Substitutions in a minibinder against ribosomal protein L6

The target was the archaeal 50S ribosomal protein L6.

Target sequence: MKDELSIPQGVDVQLENHILTAKKAGMTLSRPMRHPLLTITQVENVLVFETKKETRNHKKILKTFKSHAKNVIAGVQEPYTYTLKICSSHFPMDVSKQGNEIIVKNFLGERKPRKATVFEGVDVAIQGNIITVRSPDKEAAGQTAANIEQSTRLTLHDRRRFQDGIYITVKAGRVL

Starting binder sequence: GLEEDIEAYMRLFAEFERDLRREMRRGPLRGPLRRAMYGRLERIVRQAFEAALDEVDEEEFREALDKMFEEMLRELQ

Predicted complex (target, then binder):
Amino acid sequence: MKDELSIPQGVDVQLENHILTAKKAGMTLSRPMRHPLLTITQVENVLVFETKKETRNHKKILKTFKSHAKNVIAGVQEPYTYTLKICSSHFPMDVSKQGNEIIVKNFLGERKPRKATVFEGVDVAIQGNIITVRSPDKEAAGQTAANIEQSTRLTLHDRRRFQDGIYITVKAGRVL
Amino acid sequence: GLEEDIEAYMRLFAEFERDLRREMRRGPLRGPLRRAMYGRLERIVRQAFEAALDEVDEEEFREALDKMFEEMLRELQ
Repeated sequence: MKDELSIPQGVDVQLENHILTAKKAGMTLSRPMRHPLLTITQVENVLVFETKKETRNHKKILKTFKSHAKNVIAGVQEPYTYTLKICSSHFPMDVSKQGNEIIVKNFLGERKPRKATVFEGVDVAIQGNIITVRSPDKEAAGQTAANIEQSTRLTLHDRRRFQDGIYITVKAGRVL
Repeated sequence: GLEEDIEAYMRLFAEFERDLRREMRRGPLRGPLRRAMYGRLERIVRQAFEAALDEVDEEEFREALDKMFEEMLRELQ
């Protein structure tokens, strides 16, 4: 049994060592595309899915993996987005990305920077007081956004006095 | 449904591959550990699509699974 999936224009797709990698506009998603009864190959801009037989099982496996590959490709076209707002009063925060971390300087005047881990494959953009977290992987994007928000956490006593922090304002929206 | 099956498969397979890579960093798989890792892979593959596996030729499946496992070991060396 044989079926094909065309790769849309503007998406770079590579299939190496049975791992499908899709890339678009700085978004990257990789997923294993491997099953004992399924052969997947790439010819130019087409993914070819093949099984030795056309039993119900072989059809289910083929259709499932084809659908999954399509979702991987769609994920880099329409990534999940979290939006955070940098809120400060007296102490303007300096927020930057360094490697796989977000560095928050001058939170409430603190000398030691606050840090948040950025999960692999997650894009974080900082413009003014807005932080945008994007990933084709919803869980990775969400966890990264949560890490950034938690980096400026305060005890309940301090939170009654200080509203400074970085807060999630939009969750899990897809941006076209 | 089918999407939940593939997500479960992908999660279990990714965990398996990570664990296999970790064990391969400690040296070649020894007999008991090799058999345990093979058995785990077989369970992952069978469980993810269990309702459809009733129609699979067991000899064909076994040969394909053996080939896949051997290829994974070579790739992770």

All structures and changes in binding described here were predicted by computation rather than measured.

Given I to V at position 6 and Y to W at position 9, both in the binder's first helix, the model expected diminished binding. Valine kept target T64 and H68 but no longer reached F65. Tryptophan lay against target F65 but lacked tyrosine's hydrogen bond to the backbone of target R34. Either loss could have mattered, and the starting design remained the template, the best design so far.

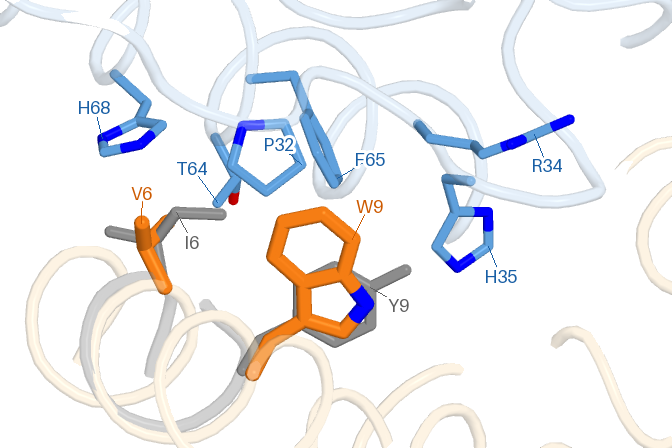
I to V at position 6 and Y to W at position 9, with old side chains gray, new ones orange and target P32, R34, H35, T64, F65 and H68 blue. Throughout, dashed lines are the polar contacts of just the one model drawn; a bond that most other predictions lack is treated as absent in the text.

In the computational screen, M to E at position 10 was predicted to leave binding about unchanged. Methionine had touched target P32, F65 and H68. Glutamate gave up F65 but added a salt bridge to target R31 and a hydrogen bond to H68, apparently an even trade. It was not kept.

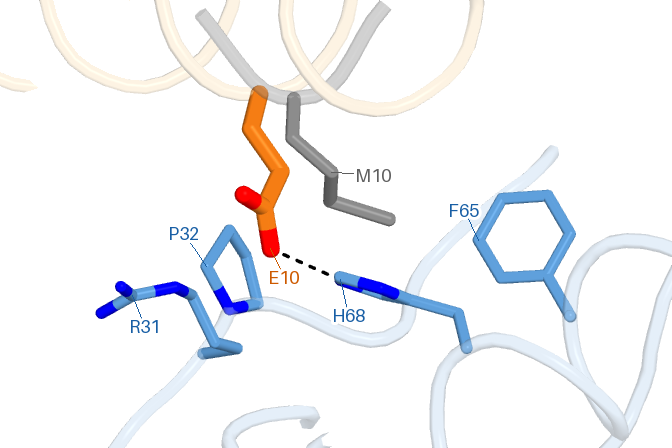
M to E at position 10, with target R31, P32, F65 and H68.

Y to F at position 9 was a likely setback. The ring still met target F65, but without its hydroxyl the hydrogen bond to the target R34 backbone disappeared. Tryptophan had lacked the same bond, which suggested that an aromatic ring alone was insufficient here.

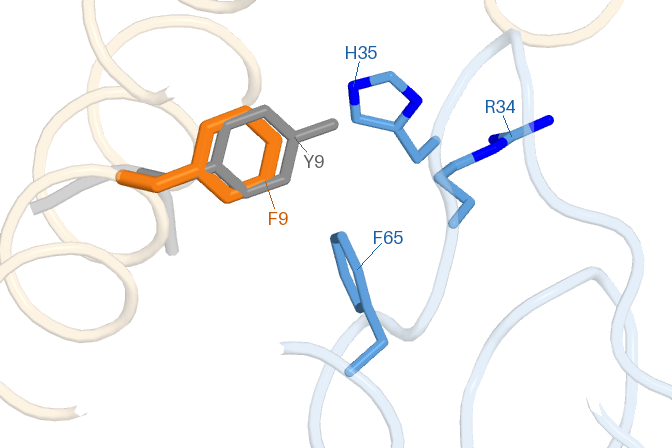
Y to F at position 9, with target R34, H35 and F65.

Pairing I to V at position 6 with L to D at position 65 lowered predicted affinity. The shorter valine again lost target F65, while both residues at binder position 65 only grazed target P36. Aspartate may also have destabilized the third helix, so the cost could not be assigned to valine alone.

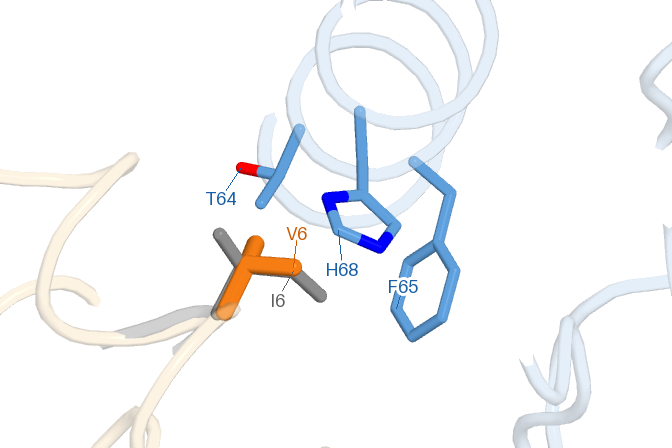
I to V at position 6, with target T64, F65 and H68.

The variant with D to E at position 5 and M to D at position 72 was predicted to bind far less tightly than the template. Position 5 stayed at the fringe of target K60. The new aspartate formed a salt bridge with target R34 as binder E75 lost its own. That exchange hardly explained so large a drop, though removing methionine may have weakened the binder's fold.

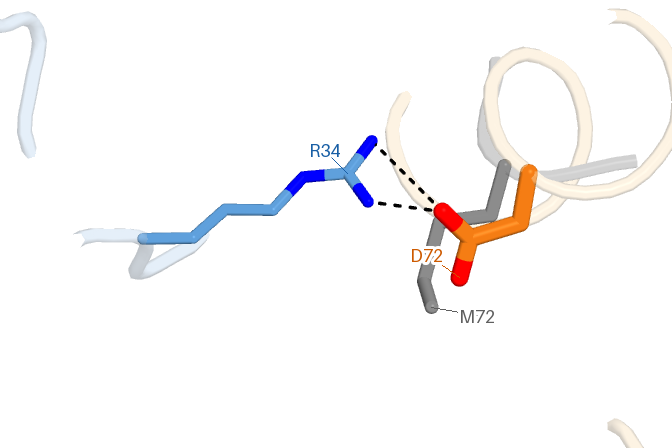
M to D at position 72, with target R34.

Taken together, A to Y at position 52 and M to D at position 68 appeared to disfavor binding in the model. Tyrosine, in the second helix, gained a backbone hydrogen bond with target K60 but left N57. Aspartate, in the third, paired with target R34 but lost methionine's contact with H35. Added polar bonds apparently did not make up for the altered packing.

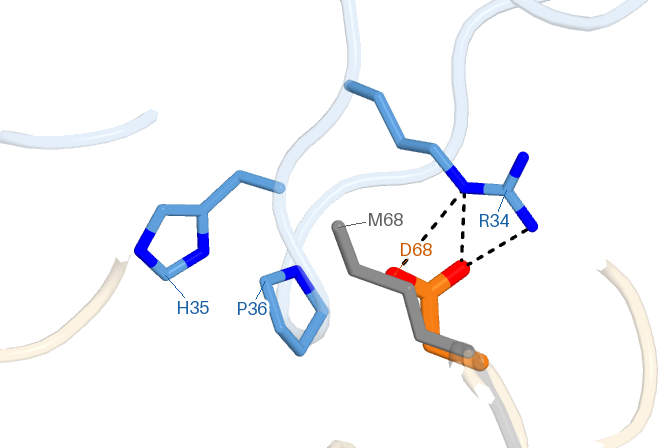
M to D at position 68, with target R34, H35 and P36.

Given E to R at position 70, the model expected improved binding, and this variant became the template. Neither residue at this third-helix site held a steady target contact. Elsewhere, binder A52 traded target N57 for a backbone hydrogen bond with K60, binder L53 settled against both, and binder L2 left target K60 and T64. The benefit of reversing the charge was presumably indirect.

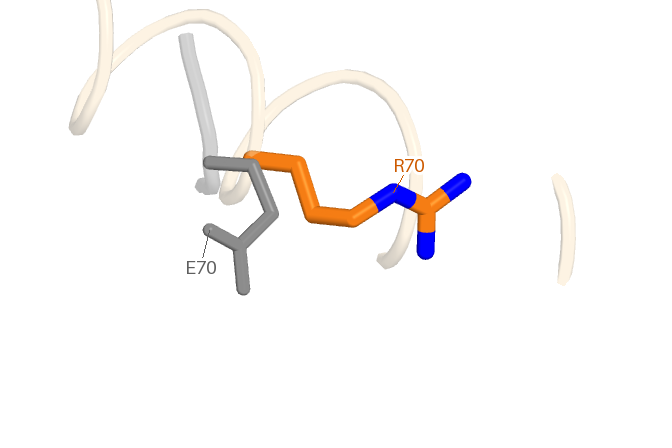
E to R at position 70, with no target residue close enough to draw.

In the next step, M to E at position 10 with E to R at position 63 was predicted to weaken binding. Glutamate again exchanged target F65 for polar bonds to R31 and H68, while position 63 had no lasting target partner. The newly gained contacts of binder A52 and L53 vanished. Glutamate had been neutral earlier, so the arginine or the changed template may have made the difference.

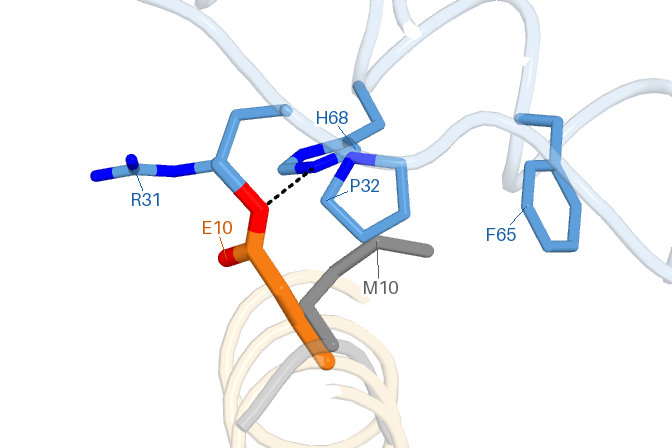
M to E at position 10, with target R31, P32, F65 and H68.

I to L at position 6 with M to L at position 10 was likely a wash, and the template stood. Binder L6 preserved the contacts with target T64, F65 and H68, while L10 kept target P32 and H68 but missed F65. This patch seemed to tolerate hydrophobic side chains of similar size.

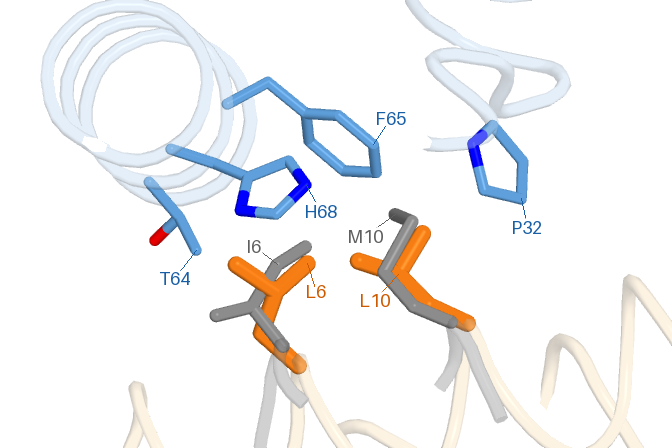
I to L at position 6 and M to L at position 10, with target P32, T64, F65 and H68.

Changing D to N at position 54 and D to Q at position 57 lowered computed affinity. These loop aspartates had formed salt bridges with target R56 and K53, respectively, and neither neutral amide held on to the target. Binder A52 and L53 also lost contacts, suggesting that the charges had helped seat the loop in this pose.

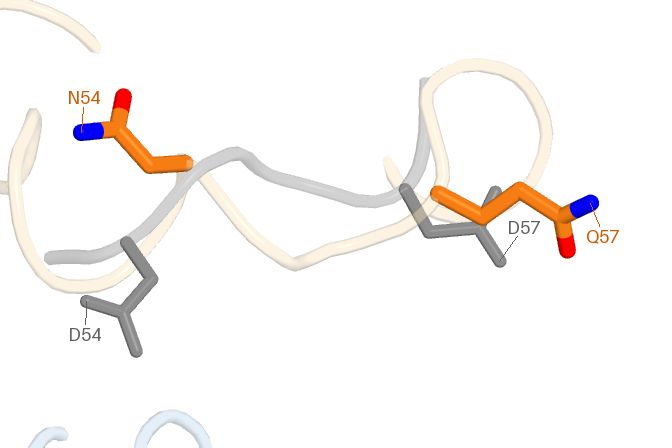
D to N at position 54 and D to Q at position 57, with the old binder laid onto the new pose and no target residue close enough to draw.

The variant with M to L at position 10 and E to M at position 42 was modelled as binding less tightly than the template. Leucine again missed target F65, and position 42, in the second helix, made no stable target contact. Binder A52 shifted its hydrogen bond from target K60 to N57, and L53 left both. Neither substitution could be singled out.

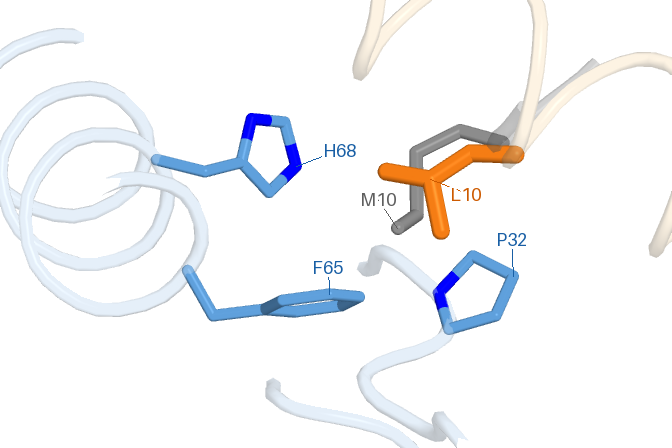
M to L at position 10, with target P32, F65 and H68.

As a pair, F to N at position 49 and E to V at position 60 appeared to disfavor predicted binding. Asparagine bonded to target H35 but abandoned phenylalanine's packing against T64 and F65. Valine lost glutamate's contacts with target L37, K53 and H58, and the pose shifted. The new contacts probably repaid too little of the lost packing.

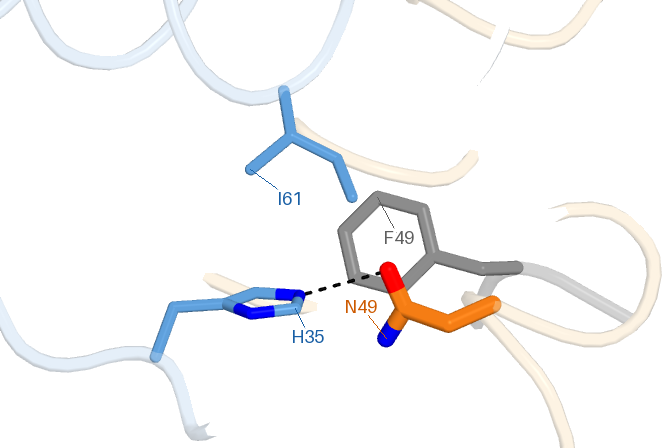
F to N at position 49, with target H35 and I61 and the old binder laid onto the new pose.

Given F to M at position 49 and D to Q at position 54, the model expected improved binding, and both entered the template. Methionine rested on target P36 instead of T64 and F65, while glutamine released aspartate's bonds to target R56 and N57. The binder moved, bringing its L2 against target N57 and K60 and its I6 against K60. A flexible hydrophobic side chain and a freed loop may have allowed a better fit, but their contributions were not separated.

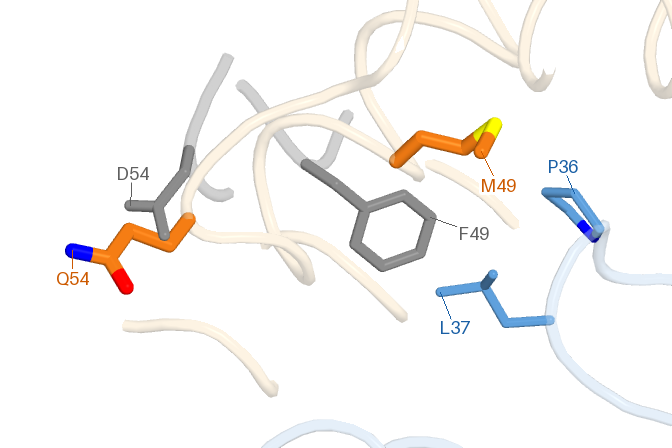
F to M at position 49 and D to Q at position 54, with target P36 and L37 and the old binder laid onto the new pose.

In the screen, A to L at position 48 with M to K at position 72 was predicted to weaken binding greatly. Alanine had only brushed target H35, whereas leucine reached F65, and lysine put a positive charge near target R34. The pose shifted, undoing the recent gains of binder L2 and I6. Added bulk, repulsion and loss of methionine were all plausible causes.

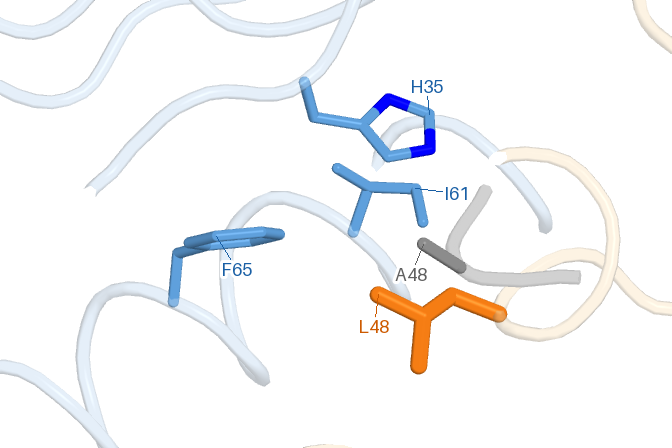
A to L at position 48, with target H35, I61 and F65 and the old binder laid onto the new pose.

E to R at position 42 was likely a large setback. Neither side chain steadily engaged the target, although binder E7 lost its hydrogen bond to target H68 and binder M49 moved from target P36 to I61. The contacts did not clearly explain the size of the effect.

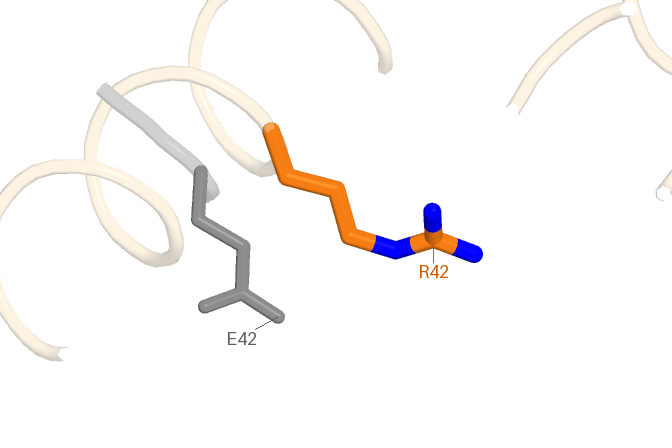
E to R at position 42, with no target residue close enough to draw.

Changing L to V at position 2 sharply lowered predicted affinity. Leucine, at the start of the first helix, had lain against target N57 and K60, while valine merely skimmed T64. The shorter side chain seemed unable to anchor this end of the helix.

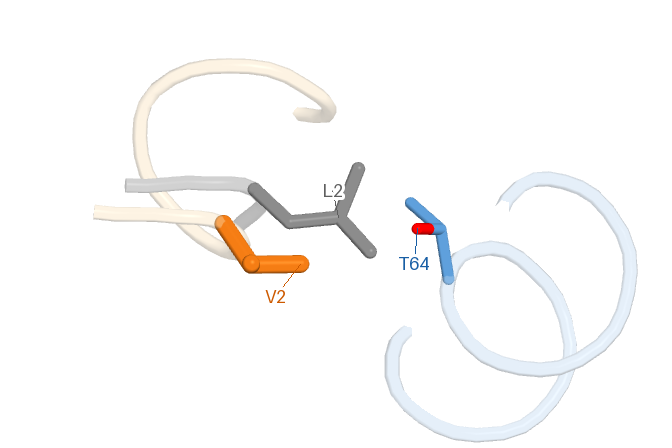
L to V at position 2, with target T64 and the old binder laid onto the new pose.

Taken on its own, L to E at position 2 appeared to disfavor binding strongly in the model. Glutamate kept target K60 and formed a salt bridge with R56, but lost N57. Together with the valine result, this suggested that the site needed both reach and hydrophobic character.

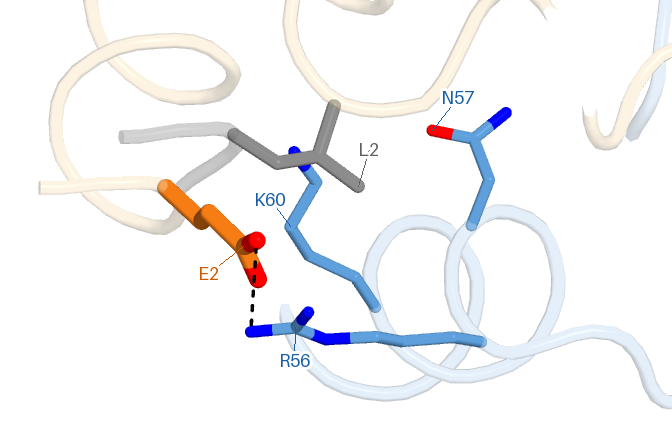
L to E at position 2, with target R56, N57 and K60.

The best design carried F to M at position 49, D to Q at position 54 and E to R at position 70. It was predicted to bind far better than the starting design, with a confidently modelled interface.

Final binder sequence: GLEEDIEAYMRLFAEFERDLRREMRRGPLRGPLRRAMYGRLERIVRQAMEAALQEVDEEEFREALDKMFREMLRELQ

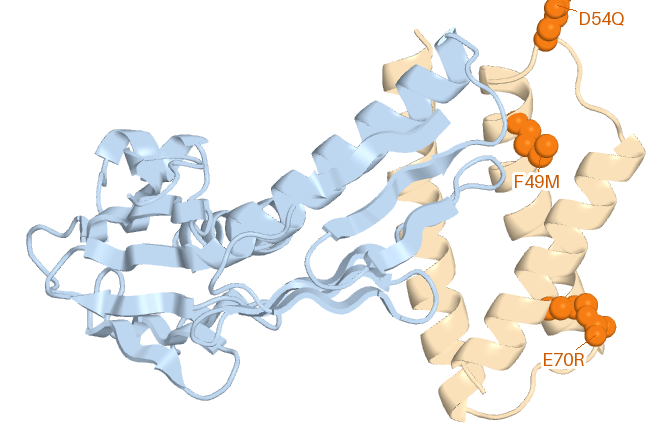
The final complex, with the target pale blue, the binder pale orange and side chains that differ from the start as orange spheres.

Overall, the predictions favored a hydrophobic first-helix face against the target helix spanning N57 to H68: leucine at binder position 2, isoleucine or leucine at 6, and methionine at the more tolerant position 10. They favored tyrosine at 9, which both touched target F65 and bonded to the R34 backbone. In the preferred pose, nonpolar binder F13, A14, V45, M49, L53 and M68 covered the target stretch from P32 to L37, while acidic binder E71 and E75 paired with target R34.

The predictions argued against valine or glutamate at binder position 2, loss of the hydroxyl at 9 and arginine at 42. Less certainly, because the substitutions came in pairs, they disfavored valine at 6, bulk at 48, asparagine at 49 and charge in place of the methionines at 68 and 72. No step that exchanged a hydrophobic side chain for a salt bridge improved predicted binding.